The target is a DUF2442 domain-containing protein from Phormidesmis.

Target sequence: MLATKPITTLIESVSYEAKGRCFEISLDNGSKLLVPVDLLVMELWEDGQLKAVPRPTDAQLSTVQVWSGGRSIDIDCIKQNFGLEQLLRAVAS

Starting minibinder sequence: MDYVFTVLARKDKTEKYIEIAKALEVEFVKSYGYLDDGYLFLRLVSDSRKKQEDAREILEAAMYND

Modelled complex:
């Protein structure tokens, strides 16, 4: 058996910080990640097309929660889900 | 109800990832976010949370194993 997954870190918690309009993500290795919301592509699938999500409100963004056992974050009211690897690369770009 | 999500994929394995998504009944829409390190994002759509969760797990494992 090979231990070939490089991801040994999971999301422990997430909160929305309205002042900076960002998600604060705490990883189970003690690191923190700050992700500006505007770096995230937010789209819906309607009538066979991707359509932009209207600019989410602070109230909508504040409902963010850890999802998929720590592999992603989810904002159910606007149907947005972002994986940890996606989040890491969004801030590195 | 349709759920839009994204998985990270190796550029040189894009066709494999799309084939896996199809087998999982997840629709591939586009690739984007081309990074200068050989990775891109696959934009996917599923009609259930279960398919979304299963596809993320399987595709991410495939990225590192094969």
């Amino acid at each position: 058996m090979l231990a070939t997954k490089p991801i040994t870190t999971l999301i422990e918690s997430v909160s929305y910080e309205a002042k900076g309009r960002c998600f604060e993500i705490s990883l189970d290795n003690g690191s923190k990640l700050l992700v500006p919301v505007d770096l995230l592509v937010m789209e819906l699938w309607e009538d066979g097309q991707l359509k932009a999500v209207p600019r989410p409100t602070d109230a909508q963004l504040s409902t963010v929660q850890v999802w998929s056992g720590g592999r992603s974050i989810d904002i159910d009211c606007i149907k947005q889900n972002f994986g940890l690897e996606q989040l890491l690369r969004a801030v590195a770009s | 109800m349709d759920y839009v999500f994204t998985v990270l994929a190796r550029k040189d394995k894009t066709e494999k990832y799309i084939e896996i998504a199809k087998a999982l009944e997840v629709e591939f829409v586009k690739s984007y976010g081309y990074l200068d390190d050989g990775y891109l994002f696959l934009r996917l759509v599923s009609d259930s949370r279960k398919k979304q969760e299963d596809a993320r797990e399987i595709l991410e494992a495939a990225m590192y194993n094969d």

Every structure and every effect on binding described here is computed, not measured.

## Mutant 1: E57->D

We begin in the binder's second helix with E57->D, which shortens an acidic side chain that has no consistent contact with the target.

Predicted binding is essentially unchanged, so the starting sequence remains our working design. D57 does form a salt bridge with the target's R71, and binder L35 now meets target S93, but these extra contacts bring no clear benefit.

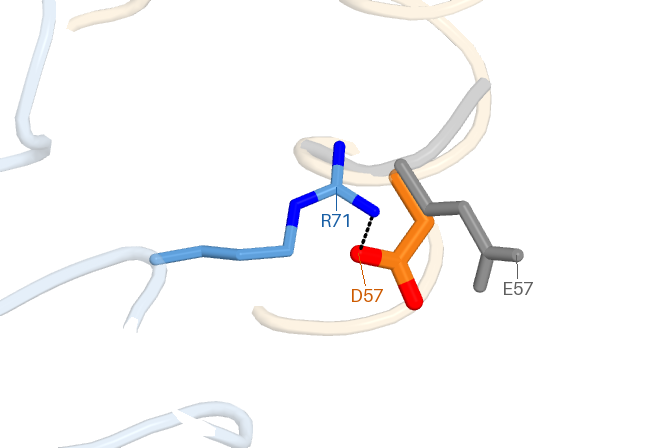
E57->D beside target R71, with the old side chain in gray, the new one in orange and target residues in blue. The close-ups each come from a single predicted structure, whose polar contacts are dashed; some don't hold up in repeat predictions, and the text doesn't count them.

## Mutant 2: V45->A and R56->Y

V45, on the binder's third strand, rests against the target's W45, while R56, in the second helix, hydrogen-bonds to target N81. We try V45->A with R56->Y.

This mutant is predicted to bind more weakly, and we set it aside. A45 still touches W45, and Y56 keeps the bond to N81 while adding contact with target W67. Elsewhere, though, hydrogen bonds to target W67 and E85 disappear. Those losses may outweigh the gains, but we cannot say which mutation is responsible.

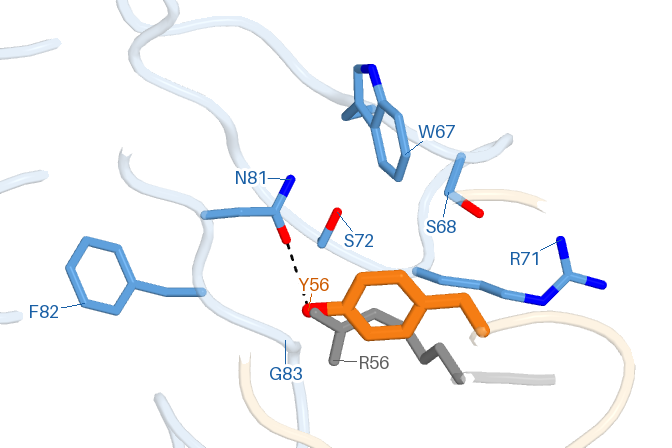
R56->Y, with target residues including W67, R71 and N81.

## Mutant 3: L8->E and V45->F

Next come L8->E and V45->F. On the binder's first strand, L8 lies against the target's E85 and R89; V45, as we saw, meets target W45.

Predicted affinity is far lower, and the pair is dropped. No reliable bound arrangement emerges, so we have no contacts to inspect. A glutamate might be repelled by E85, or a phenylalanine might be too bulky beside W45.

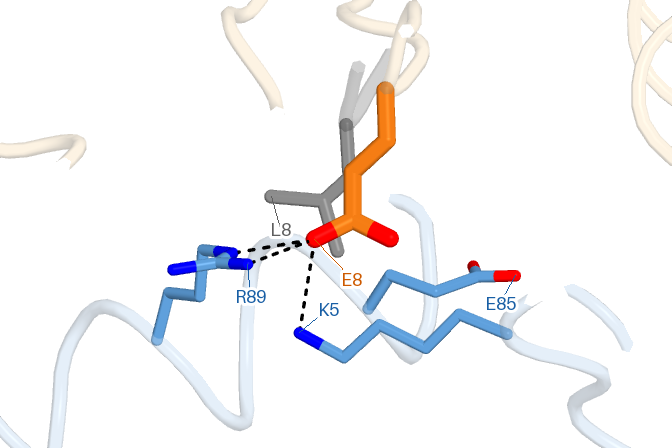
L8->E, shown with target K5, E85 and R89.

## Mutant 4: R56->K and Y64->E

Near the end of the binder's second helix, Y64 lies along target residues T4 to I7 and hydrogen-bonds to E85. Y64->E arrives with R56->K, which replaces the arginine bonded to target N81.

Predicted binding is reduced, so the working design stands. K56 only grazes target G83, and E64 retains contact with target K5 alone. Both positions give up a hydrogen bond, and the aromatic ring's broad contact is gone; any of these losses could contribute.

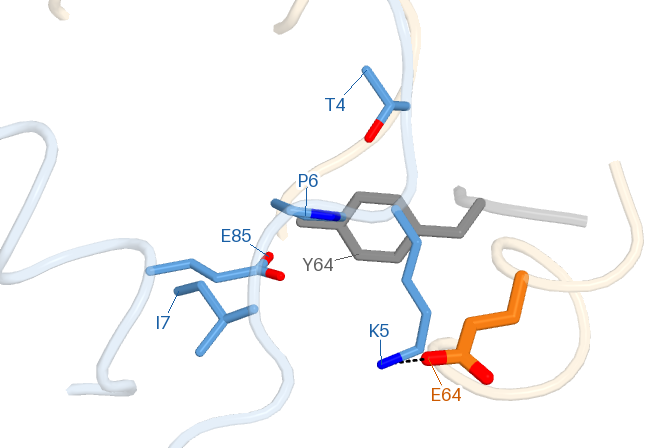
Y64->E alongside target T4, K5, P6, I7 and E85.

## Mutant 5: A61->D

A61, also in the binder's second helix, makes no lasting contact with the target. A61->D gives it a negative charge.

The mutation is predicted to stabilize the complex, and it enters the working design. D61 forms a salt bridge with target R71, the likely source of the gain, although binder Y64 loses some contact with target E85. Remember that D57 reached the same arginine without benefit, so the placement of a charge pair seems to matter.

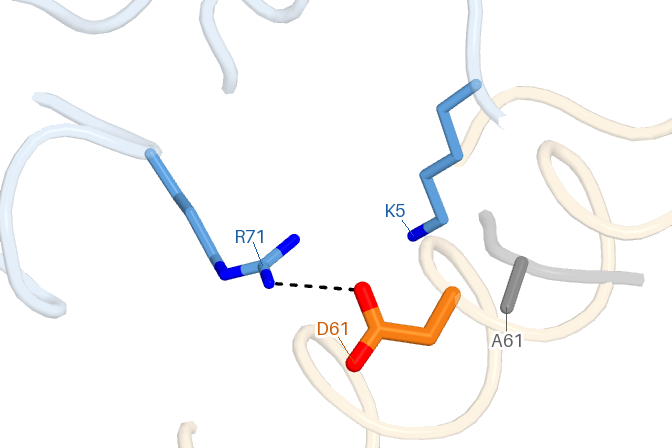
A61->D with target K5 and R71.

## Mutant 6: R49->D and E60->R

Now we reverse two charges in that helix, with R49->D and E60->R. R49 leans on the target's W67 and forms salt bridges with its D74 and D76. E60, in the current working design, pairs with target R71.

The mutant scores far below the working design and is discarded. It cannot be placed on the target with confidence. Repulsion is a plausible cause, since each new side chain would face target charges of its own sign.

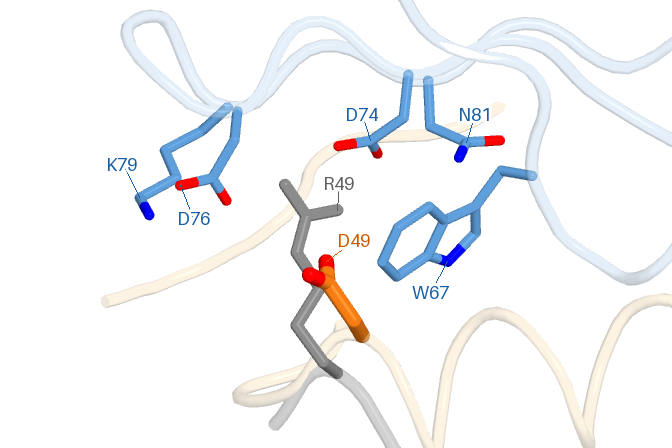
R49->D among target W67, D74, D76, K79 and N81.

## Mutant 7: F41->N and V45->N

F41->N and V45->N put polar amides on the binder's third strand, where F41 covers the target's Q86 and R89 and V45 touches its W45.

Together they are predicted to destabilize the complex severely, and neither is kept. N41 hardly reaches Q86, while N45 stays against W45. Asparagine probably offers too little nonpolar surface here, though we cannot divide the loss between the two sites.

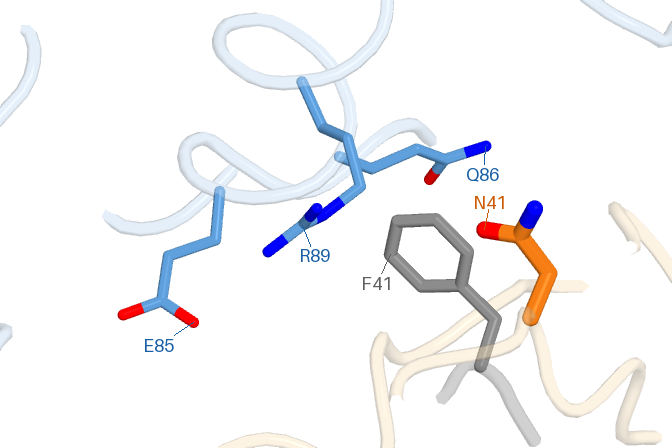
F41->N near target E85, Q86 and R89.

## Mutant 8: E53->L

The binder's E53, in the second helix, sits against the target's W67 and hydrogen-bonds to it. What happens with E53->L?

Predicted affinity is lower, so glutamate stays. L53 contacts target W67 and S68, but its side chain cannot hydrogen-bond, and binder Y3 loses touch with target K79. Despite the neighboring tryptophan, this site may prefer a side chain with a polar tip.

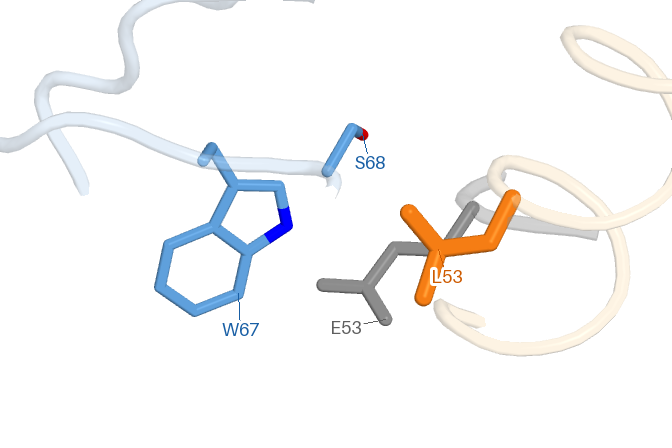
E53->L next to target W67 and S68.

## Mutant 9: D37->E and Q52->S

D37->E lengthens a binder loop residue that forms a salt bridge with target R89. Q52->S shortens a second-helix residue that just brushes target N81.

Predicted binding is sharply reduced, and we keep neither. Neither E37 nor S52 holds a steady contact with the target. It is tempting to blame the missing salt bridge, but the glutamine could matter more than its light contact suggests.

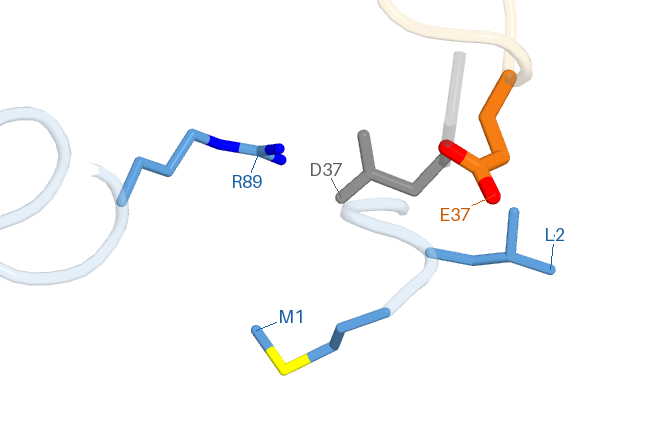
D37->E with target M1, L2 and R89.

## Mutant 10: V4->L and E57->T

On the binder's first strand, V4 nestles against the target's L44, W45 and L50. In the helix, E57 now rests on target R71. We make V4->L and E57->T.

This mutant is predicted to bind more tightly and becomes the working design. L4 contacts target E43, L44 and L50, while T57 only skims R71. Leucine may fill its patch better, or removing one of several neighboring acids may ease repulsion within the helix. The pair does not separate these possibilities.

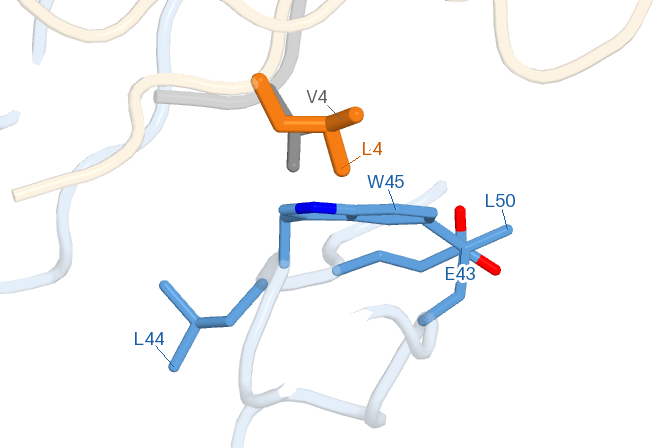
V4->L against target E43, L44, W45 and L50.

## Mutant 11: L8->F

Back on the binder's first strand, L8->F places an aromatic ring where leucine meets the target's E85 and R89.

The result scores below the working design, so L8 remains. F8 touches the same two residues, but the binder's E60 now lies close to the like-charged target E85. Perhaps the larger ring shifts the fit enough to bring those acids together.

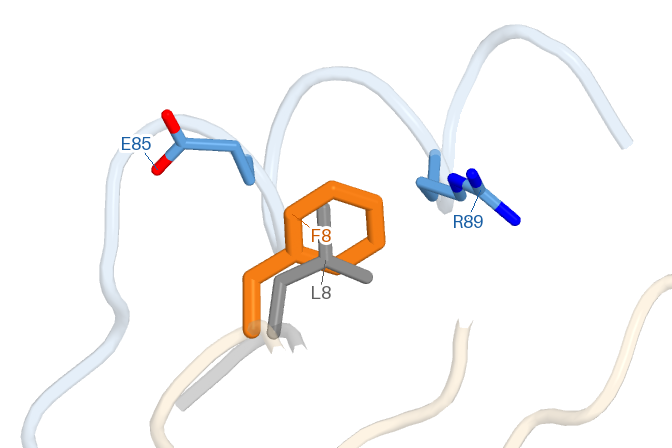
L8->F beside target E85 and R89.

## Mutant 12: L4->A and R49->Q

L4->A trims the binder leucine lying on target E43, L44 and L50. R49->Q removes the charge from the residue that engages target W67, D74 and D76.

The pair is predicted to bind much more weakly and goes no further. A4 makes only glancing contacts, and Q49 offers a hydrogen bond to D76 in place of the salt bridges. Poorer hydrophobic packing and lost charge pairing may both contribute.

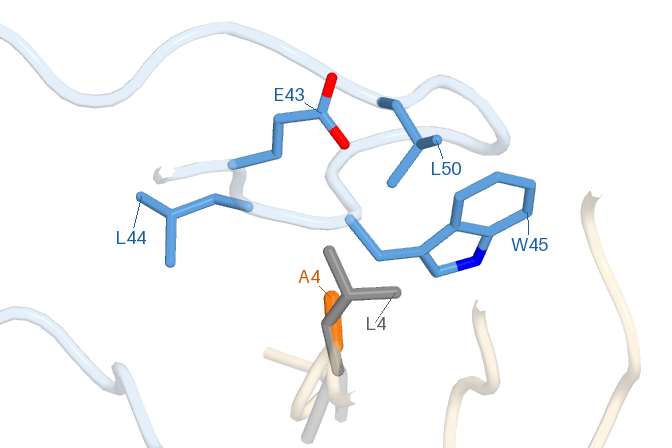
L4->A with target E43, L44, W45 and L50.

## Mutant 13: R49->A

R49->A, on its own, cuts back the binder side chain that lies on target W67 and pairs with D74 and D76.

Predicted affinity is much lower, and we retain arginine. A49 has no stable contact with the target, and a new hydrogen bond from binder Q52 to target N81 does not compensate. Here we can assign the loss to one position, most likely because it anchors the helix to that acidic patch.

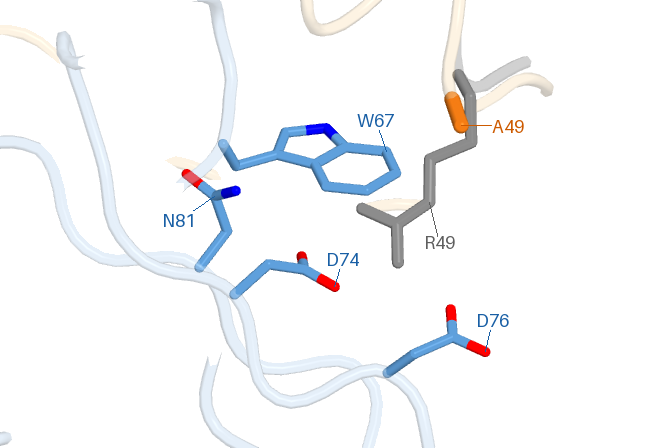
R49->A facing target W67, D74, D76 and N81.

## Mutant 14: T6->I and R49->K

R49->K puts lysine opposite the same tryptophan and aspartates. With it comes T6->I, on the binder's first strand, where threonine touches target Q86.

Predicted binding is about the same, and the working design stays as it is. K49 preserves both the salt bridges and the W67 contact, and I6 still meets Q86. A long, positively charged side chain appears to be what position 49 needs.

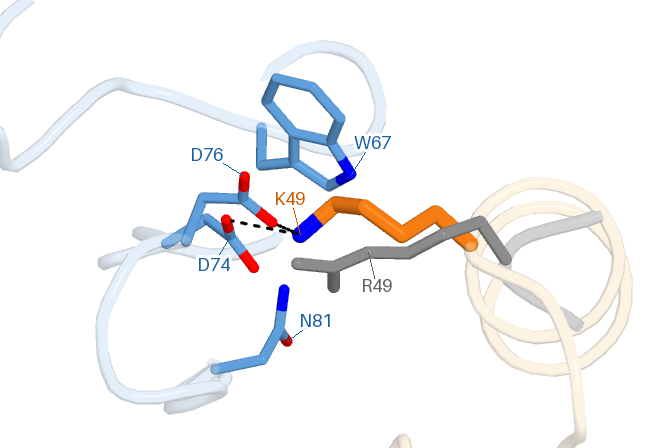
R49->K with target W67, D74, D76 and N81.

## Mutant 15: Q52->E and D61->E

In the binder's second helix, Q52 lightly touches target W67 and N81, and D61 pairs with target R71. We try Q52->E and D61->E.

These mutations are predicted to destabilize the complex greatly, and both are left behind. E61 loses the salt bridge, E52 merely grazes N81, and binder R49 comes away from target W67. The longer acid may fit poorly at 61, or a negative charge at 52 may be unwelcome near the target's aspartates.

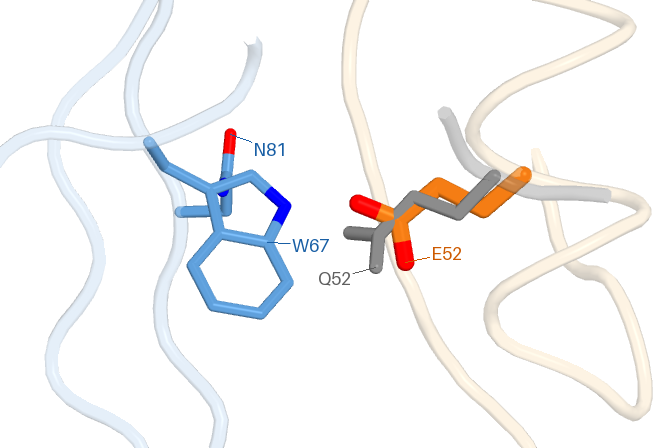
Q52->E near target W67 and N81.

## Mutant 16: E53->K and E60->T

E53->K and E60->T replace two acids in the same helix. At this stage E53 lies against target W67 and S68, and E60 has a salt bridge to target R71.

Predicted binding is improved, and we carry both forward. K53 keeps the W67 and S68 contacts, while T60 rests against R71, as binder T57 now does too. With D61 available to pair with that arginine, E60 may be dispensable. Lysine may also suit position 53 by combining a nonpolar stem with a polar tip, though neither mutation is tested alone.

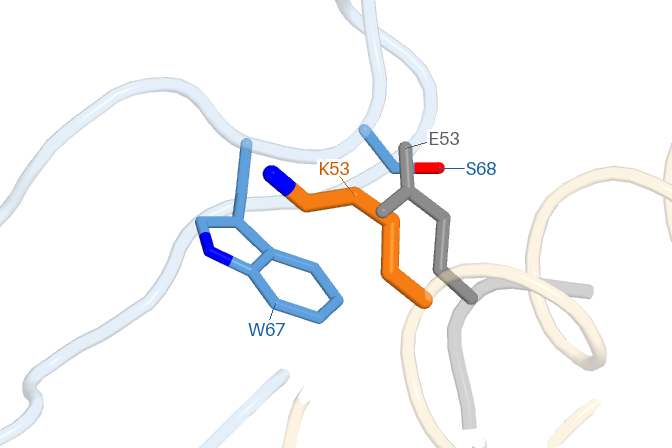
E53->K beside target W67 and S68.

## Mutant 17: D37->Q

We return to the binder loop, where D37->Q swaps the salt-bridge partner of target R89 for a neutral amide.

The mutant scores roughly level with the working design, which keeps D37. Q37 has no regular target contact, and binder L8 also loses R89. The salt bridge therefore seems to contribute little, which points suspicion toward Q52->S in mutant 9 without proving it responsible.

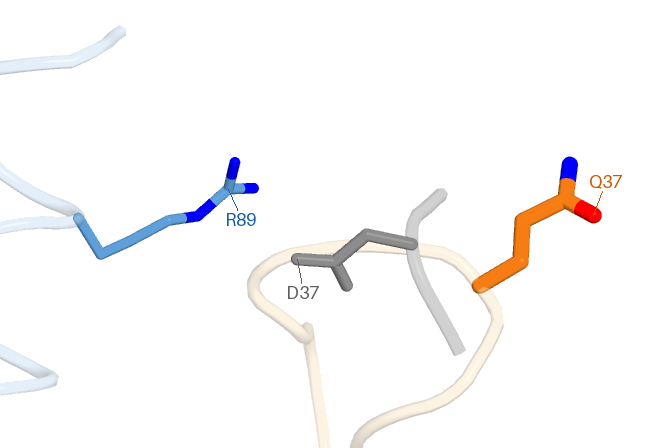
D37->Q with target R89.

## Mutant 18: M1->Q and Y64->R

M1, at the binder's amino terminus, touches target K79. Y64 contacts target I7 and E85, hydrogen-bonding to the latter. The mutations are M1->Q and Y64->R.

Predicted affinity is higher, and both join the working design. Q1 scarcely reaches K79. R64 stays against I7, hydrogen-bonds to the backbone of target T9 and forms a salt bridge with E85. These interactions offer a plausible explanation, although Q1 could also contribute.

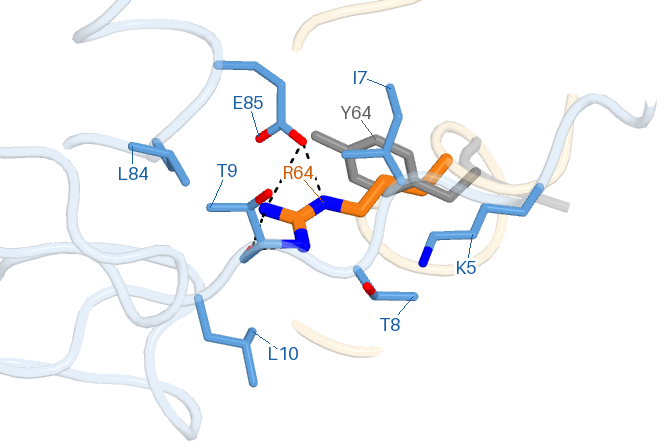
Y64->R among target residues including I7, T9 and E85.

## The resulting design

The best design combines M1->Q, V4->L, E53->K, E57->T, E60->T, A61->D and Y64->R, and is predicted to bind far more tightly than the starting one, with a confidently modelled interface.

Its sequence: QDYLFTVLARKDKTEKYIEIAKALEVEFVKSYGYLDDGYLFLRLVSDSRKKQKDARTILTDAMRND

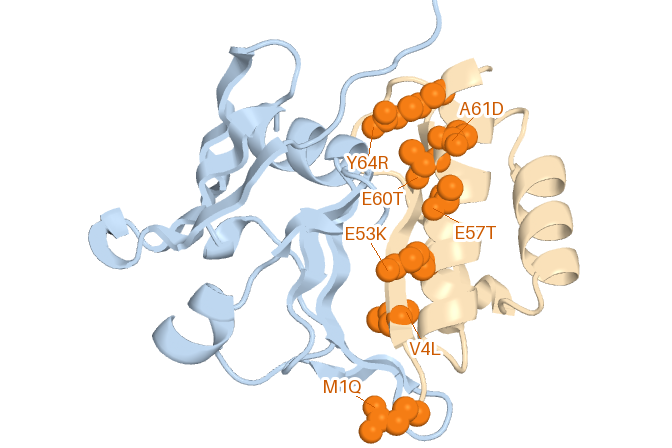
The whole complex, with the target in pale blue, the binder in pale orange and side chains that differ from the start as orange spheres.

So what does this target want? Along the binder's second helix, the predictions favor well-placed charges. The clearest case is a long, positive side chain at 49, lying on target W67 and reaching D74 and D76. They also favor aspartate at 61, opposite target R71. From paired mutations comes more tentative support for arginine at 64, facing target E85, along with lysine at 53, threonines at 57 and 60, and keeping Q52 and R56 near target W67 and N81.

On the binder's strands, the predictions favor hydrophobic side chains of the right size: leucine at 4 against target L44 and L50, leucine at 8 against E85 and R89, phenylalanine at 41 over Q86 and R89, and valine at 45 on W45. Of these positions, only 8 is tested alone.

The modelled results argue against removing the positive charge at 49, enlarging 8 to phenylalanine or putting leucine at 53 and, less directly, against small or polar replacements for those hydrophobic strand residues. They also caution against valuing every salt bridge equally, since those from binder positions 37, 57 and 60 appear dispensable.